Student: How does an antibody grip a surface made largely of β-strands, where greasy side chains lie among polar and charged ones? The target is the FAD-binding FR-type domain of the anthranilate 1,2-dioxygenase electron transfer component from Acinetobacter baylyi, and the binder is an antibody Fv.

Target sequence: ETLKIATVVTGVELVSETTAILHLDASQHVKQLDFLPGQYARLQIPDTDDWRSYSFANRPNASNQLQFLIRLLPNGVMSNYLRERCQVGQTLIMEAPLGSFYLR

Starting design: VH: EVQLVESGGGLVQPGGSLRLSCAASGFTFYGYAMHWVRQAPGKGLEWVAGILPLIEFAYYADSVKGRFTISADTSKNTAYLQMNSLRAEDTAVYYCARDDGWSILGLNYWGQGTLVTVSS VL: DIQMTQSPSSLSASVGDRVTITCRASQFVRVNNLAWYQQKPGKAPKLLIYGASNLQSGVPSRFSGSGSGTDFTLTISSLQPEDFATYYCQQFFYYPMTFGQGTKVEIK

Tutor: It has to bury nonpolar surface while finding partners for the polar groups it takes away from water. Every structure and outcome we discuss is a model's prediction, untested by experiment. Residues are numbered sequentially along each chain, not by an antibody scheme, and each variant is compared with the parent, the best design so far.

Student: The starting design cannot be placed reliably on the target, so VL Met97 in CDR-L3 has no known contacts. What does M97K do to binding?

Tutor: It weakens predicted binding, and methionine stays. The lysine variant has no dependable placement either, so contacts cannot explain the loss.

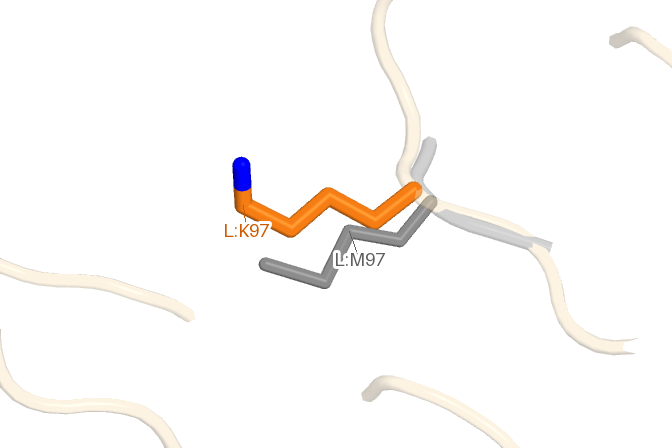
VL M97K, with the old side chain gray and the new one orange; target residues, blue in the close-ups, are too distant to appear here. Each close-up shows one of several predicted models, with close polar atoms joined by dashes; the description keeps to bonds found in a majority of the models.

Student: VL Asn33 in CDR-L1 likewise has no assignable partner. What's the binding outcome of N33L?

Tutor: A predicted reduction, so the parent stands. Leucine removes a polar amide, but with the docking still uncertain, no structural reason is available.

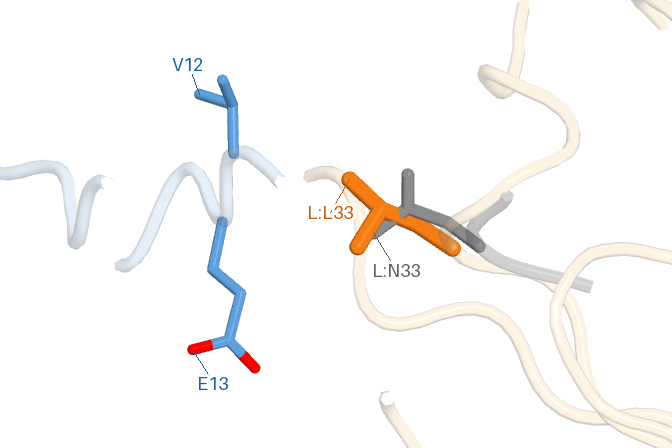
VL N33L beside target Val12 and Glu13.

Student: The contacts of VH Ile104 in CDR-H3 are also unknown. Is I104P bad news for binding?

Tutor: No, it's very good news: predicted binding improves greatly, and this variant becomes the parent. The complex now has a credible arrangement, with VH Pro104 resting against target Gly11 and His23. Proline restricts the backbone and may hold the loop in a shape that fits the strands. Glycine's lack of a side chain probably also lets the ring come close.

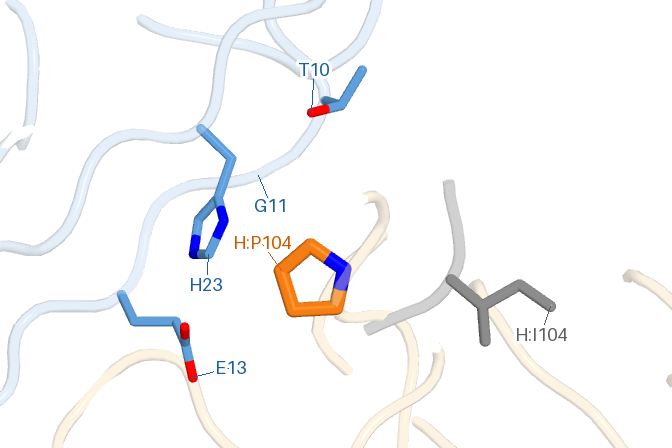
VH I104P with target Thr10, Gly11, Glu13 and His23.

Student: In this parent, VL Phe93 in CDR-L3 lies against target Val12 and Leu14, and its backbone hydrogen-bonds to that of Leu14. Tell me whether the F93Q variant gains or loses affinity.

Tutor: It loses a great deal of predicted affinity, so phenylalanine stays. The variant no longer settles convincingly on the target. Glutamine could make the same backbone bond, which suggests that the ring matters, covering two hydrophobic side chains and perhaps keeping the backbones aligned.

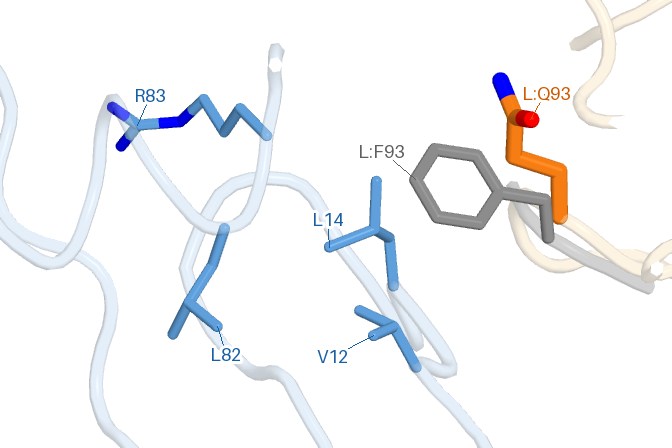
VL F93Q with target Val12, Leu14, Leu82 and Arg83.

Student: VH Leu54 in CDR-H2 touches target Asn58 and Arg59, in a loop. Is binding impaired by L54E?

Tutor: Not at all; it's predicted to be enhanced, and the mutation is carried forward. VH Glu54 still meets target Asn58, and adds a hydrogen bond to the backbone of Arg59 and a salt bridge with its side chain. Nearby, VH Ile55 gains contact with target Asn58 and Gln67, and VH Phe57 with target Ile21. A polar residue seems to suit this polar patch better than leucine, whose side chain cannot hydrogen-bond.

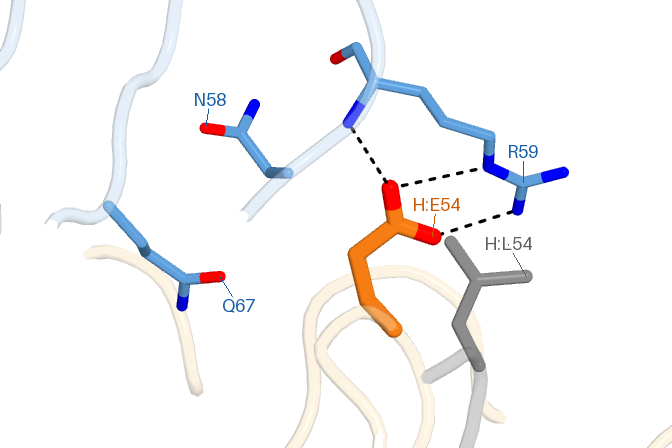
VH L54E with target Asn58, Arg59 and Gln67.

Student: VH Trp102 in CDR-H3 makes a backbone hydrogen bond to target Thr10 and leans on Asn58, Gln65 and Gln67. What does W102F do to binding?

Tutor: Nothing notable; modelled binding holds steady, and the parent keeps tryptophan. Phenylalanine retains the bond to Thr10 and the contacts with both glutamines, though not with Asn58. The smaller aromatic ring apparently covers enough of these amide side chains.

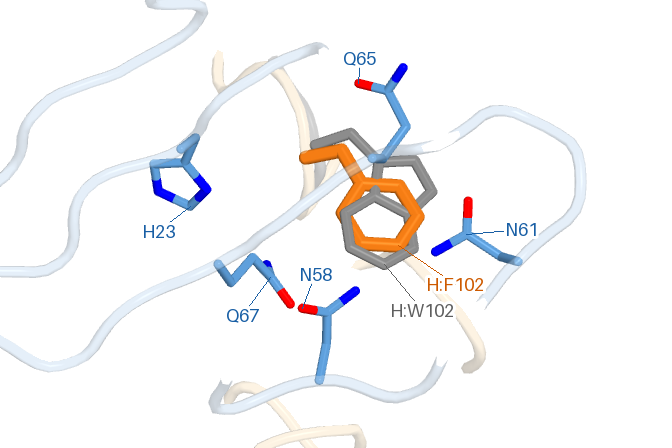
VH W102F with target His23, Asn58, Gln65 and Gln67.

Student: VL Asn33 now has an identifiable role, hydrogen-bonding to the backbone of target Val12. What's the outcome of N33L in this parent?

Tutor: A reduction in predicted binding again, so asparagine remains. Leucine only grazes Val12, and although VH Ile55 gains contact with target Ile21, that does not compensate. The likely cost is leaving a target backbone group without its polar partner.

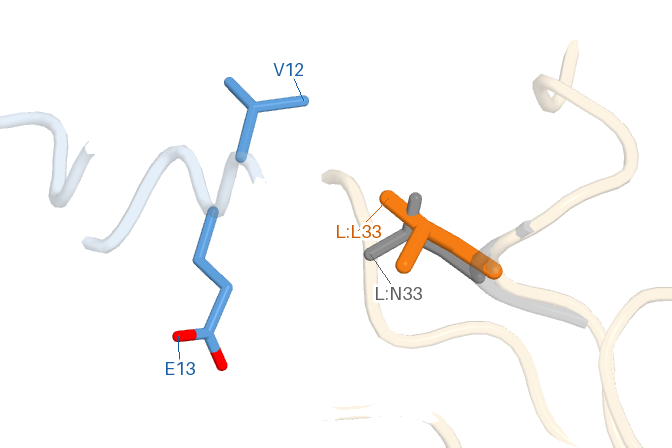
VL N33L near target Val12 and Glu13.

Student: VH Phe57 in CDR-H2 sits on target Val15, Thr19, Ile21 and Leu69. Is F57I bad news for binding?

Tutor: Yes, very bad news in the predictions, and it is not kept. The variant has no trustworthy binding position. Isoleucine is hydrophobic too, but it is smaller and branches next to the backbone, so it may fail to span this mostly nonpolar patch.

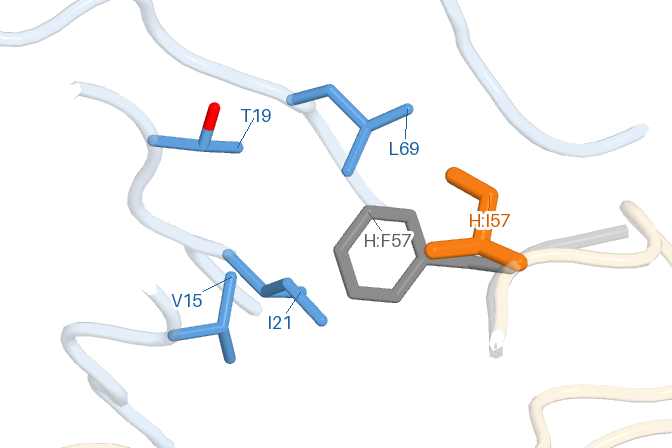
VH F57I with target Val15, Thr19, Ile21 and Leu69.

Student: Leucine branches farther out. Does VH F57L, replacing the same ring on the same patch, reduce the binder's hold?

Tutor: Yes, the predicted hold is greatly reduced, and Phe57 stays. Again the docking becomes uncertain. Since both aliphatic replacements fare so poorly, the branch point is unlikely to be the explanation; the breadth and flatness of the aromatic ring probably matter.

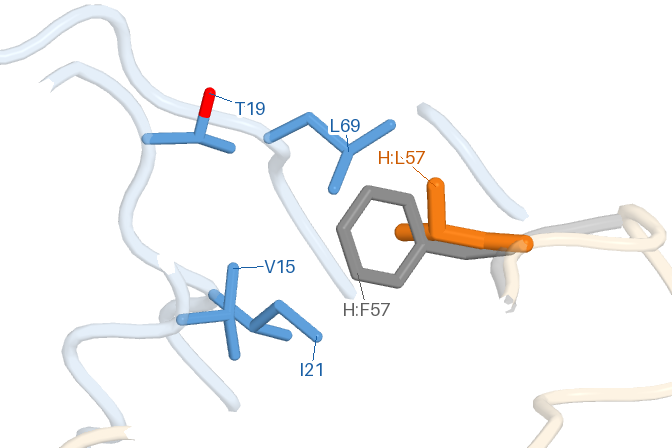
VH F57L with target Val15, Thr19, Ile21 and Leu69.

Student: VL Tyr95 in CDR-L3 hydrogen-bonds to target Glu13, lies against Glu13 and Val15, and pairs backbone to backbone with Leu14. Does the Y95D variant gain or lose affinity?

Tutor: It loses computed affinity heavily, leaving the parent unchanged. No reliable complex emerges. Aspartate removes a broad ring and would put a negative charge near target Glu13, and either could be responsible.

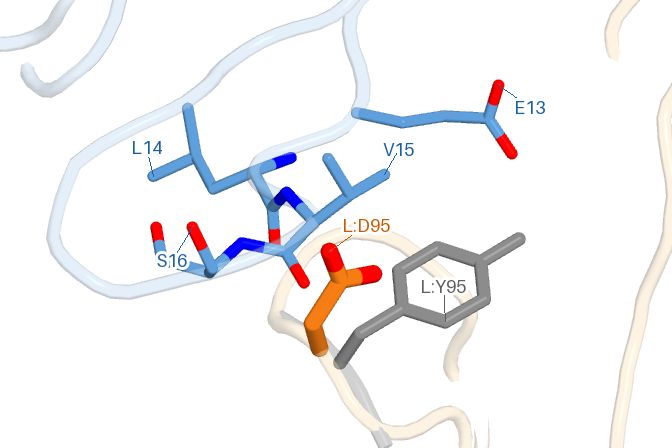
VL Y95D with target Glu13, Leu14, Val15 and Ser16.

Student: Consider VH Y30M + VH S103K + VL N32G. VH Tyr30 in CDR-H1 only brushes target Arg59, Pro60 and Asn61, VH Ser103 in CDR-H3 just reaches target Thr10, and VL Asn32 in CDR-L1 rests on target Val88. Is binding impaired by the combination?

Tutor: Not at all; predicted binding is enhanced, and all three mutations enter the parent. VH Lys103 lies against target Thr10, while VH Met30 and VL Gly32 have no lasting target contact. VH Ile55 also picks up target Ile21. Lysine's longer chain may add useful packing, and glycine may let its loop relax, but no single mutation can be credited.

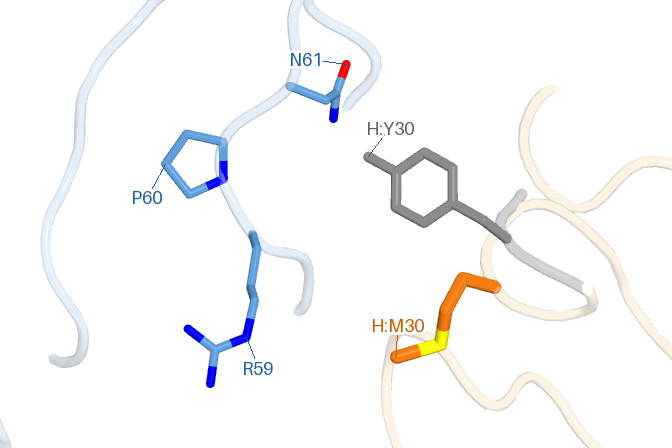
VH Y30M with target Arg59, Pro60 and Asn61.

Student: In the new parent, VH Glu54 touches target Asn58 and bonds to the backbone of Arg59, without the earlier salt bridge. What does E54S do to binding?

Tutor: Nothing notable; predicted binding holds steady, and glutamate is retained. Serine hydrogen-bonds to target Gln67 instead. Across the interface, VL Tyr95 gains a hydrogen bond to target Glu13 and packing against Glu13 and Leu14, while leaving Ser16. As serine matches glutamate, which beat leucine, hydrogen bonding looks more important than charge at VH position 54.

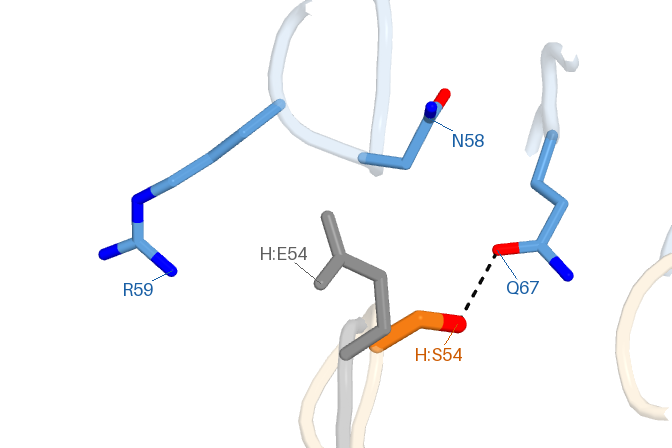
VH E54S with target Asn58, Arg59 and Gln67.

Student: VH Trp102 still has its backbone bond to target Thr10 and its contacts with Asn58, Gln65 and Gln67. What's the binding outcome of W102F here?

Tutor: No meaningful shift is predicted, so tryptophan stays. This time phenylalanine keeps all those contacts. Agreement between two parents suggests that neither tryptophan's extra bulk nor its ring nitrogen is essential.

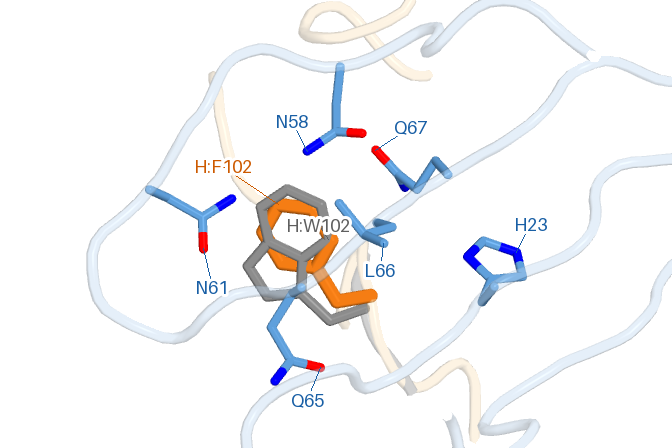
VH W102F with target Asn58, Gln65, Leu66 and Gln67.

Student: Take VH P53L + VH K103R + VL N33Y. VH Pro53 in CDR-H2 has no consistent target contact, VH Lys103 touches target Thr10, and VL Asn33 bonds to the backbone of target Val12. Is this set bad news for binding?

Tutor: Yes, predicted binding is worse, and none of the set is kept. VH Leu53 makes no lasting contact, VH Arg103 still meets Thr10, and VL Tyr33 keeps a hydrogen bond to the Val12 backbone while adding packing there. VL Tyr95 trades target Ser16 for packing and a hydrogen bond with Glu13, and VH Ile55 loses target Ile21. Removing proline might loosen CDR-H2, or the bulky tyrosine might shift the fit, but the contacts do not settle the cause.

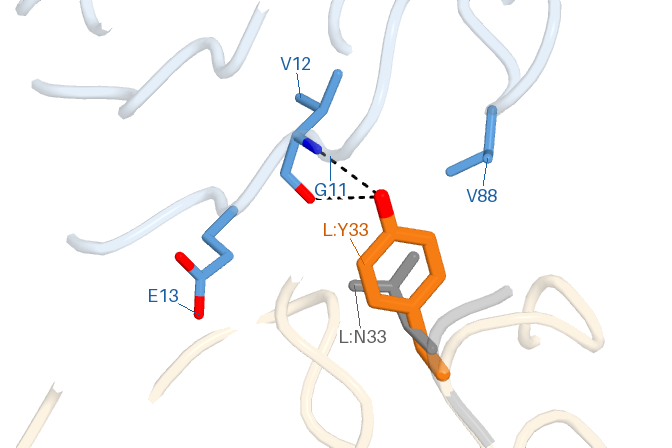
VL N33Y with target Gly11, Val12, Glu13 and Val88.

Student: In the parent, VL Tyr95 pairs with the backbone of target Leu14 and lies along Val15 and Ser16. Does Y95D reduce the hold in this setting?

Tutor: Yes, the modelled hold is sharply reduced, and tyrosine stays. Aspartate makes no persistent contact with the target. This parent lacks the tyrosine's hydrogen bond to Glu13, so losing that bond cannot explain both results. Lost ring packing or an unwelcome charge would fit both.

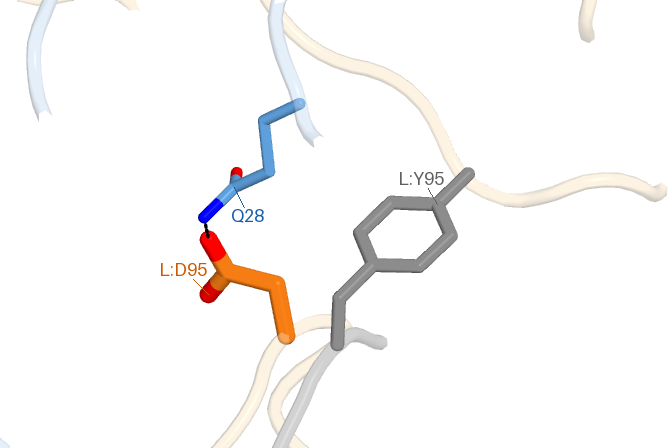
VL Y95D with target Gln28, the parent overlaid on the variant's pose.

Student: VH Lys103 rests against target Thr10. Tell me whether K103R alone gains or loses affinity.

Tutor: Neither; predicted affinity is about the same, and lysine stays. Arginine touches Thr10 too, so either long, positive side chain seems acceptable. That points toward VH P53L, VL N33Y or their combined setting as the source of the earlier loss.

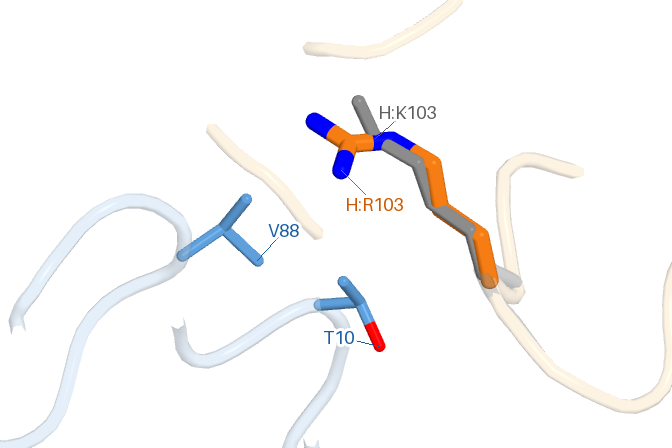
VH K103R with target Thr10 and Val88.

Student: Which design comes out best overall?

Tutor: The one carrying VH Y30M + L54E + S103K + I104P together with VL N32G. It is predicted to bind far better than the start, and its interface is modelled with confidence.

Final design: VH: EVQLVESGGGLVQPGGSLRLSCAASGFTFMGYAMHWVRQAPGKGLEWVAGILPEIEFAYYADSVKGRFTISADTSKNTAYLQMNSLRAEDTAVYYCARDDGWKPLGLNYWGQGTLVTVSS VL: DIQMTQSPSSLSASVGDRVTITCRASQFVRVGNLAWYQQKPGKAPKLLIYGASNLQSGVPSRFSGSGSGTDFTLTISSLQPEDFATYYCQQFFYYPMTFGQGTKVEIK

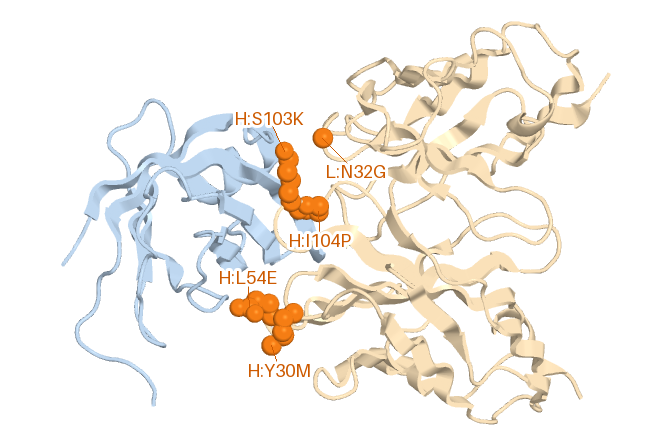
The whole final complex, with the target pale blue, the binder pale orange and the side chains that differ from the start as orange spheres.

Student: What does this target want from a binder?

Tutor: The predictions favor aromatic rings over its hydrophobic strand surface: VH Phe57 on target Val15, Thr19, Ile21 and Leu69, and VL Phe93 and Tyr95 along the stretch from target Val12 to Ser16, both bonding to the backbone of Leu14. In CDR-H3 they favor proline at VH 104, against target Gly11 and His23, and accept tryptophan or phenylalanine at VH 102 and lysine or arginine at VH 103.

Around that core they favor hydrogen-bonding side chains: asparagine at VL 33, and glutamate or serine at VH 54. VH Ile55 adds packing, and VL Arg30 bonds to the backbones of target Leu82, Arg83 and Cys86, though no variant probes either. The changes to avoid, according to the predictions, are leucine at VL 33 or VH 54, an aliphatic replacement for VH Phe57, and a smaller polar or acidic side chain in place of either VL Phe93 or VL Tyr95.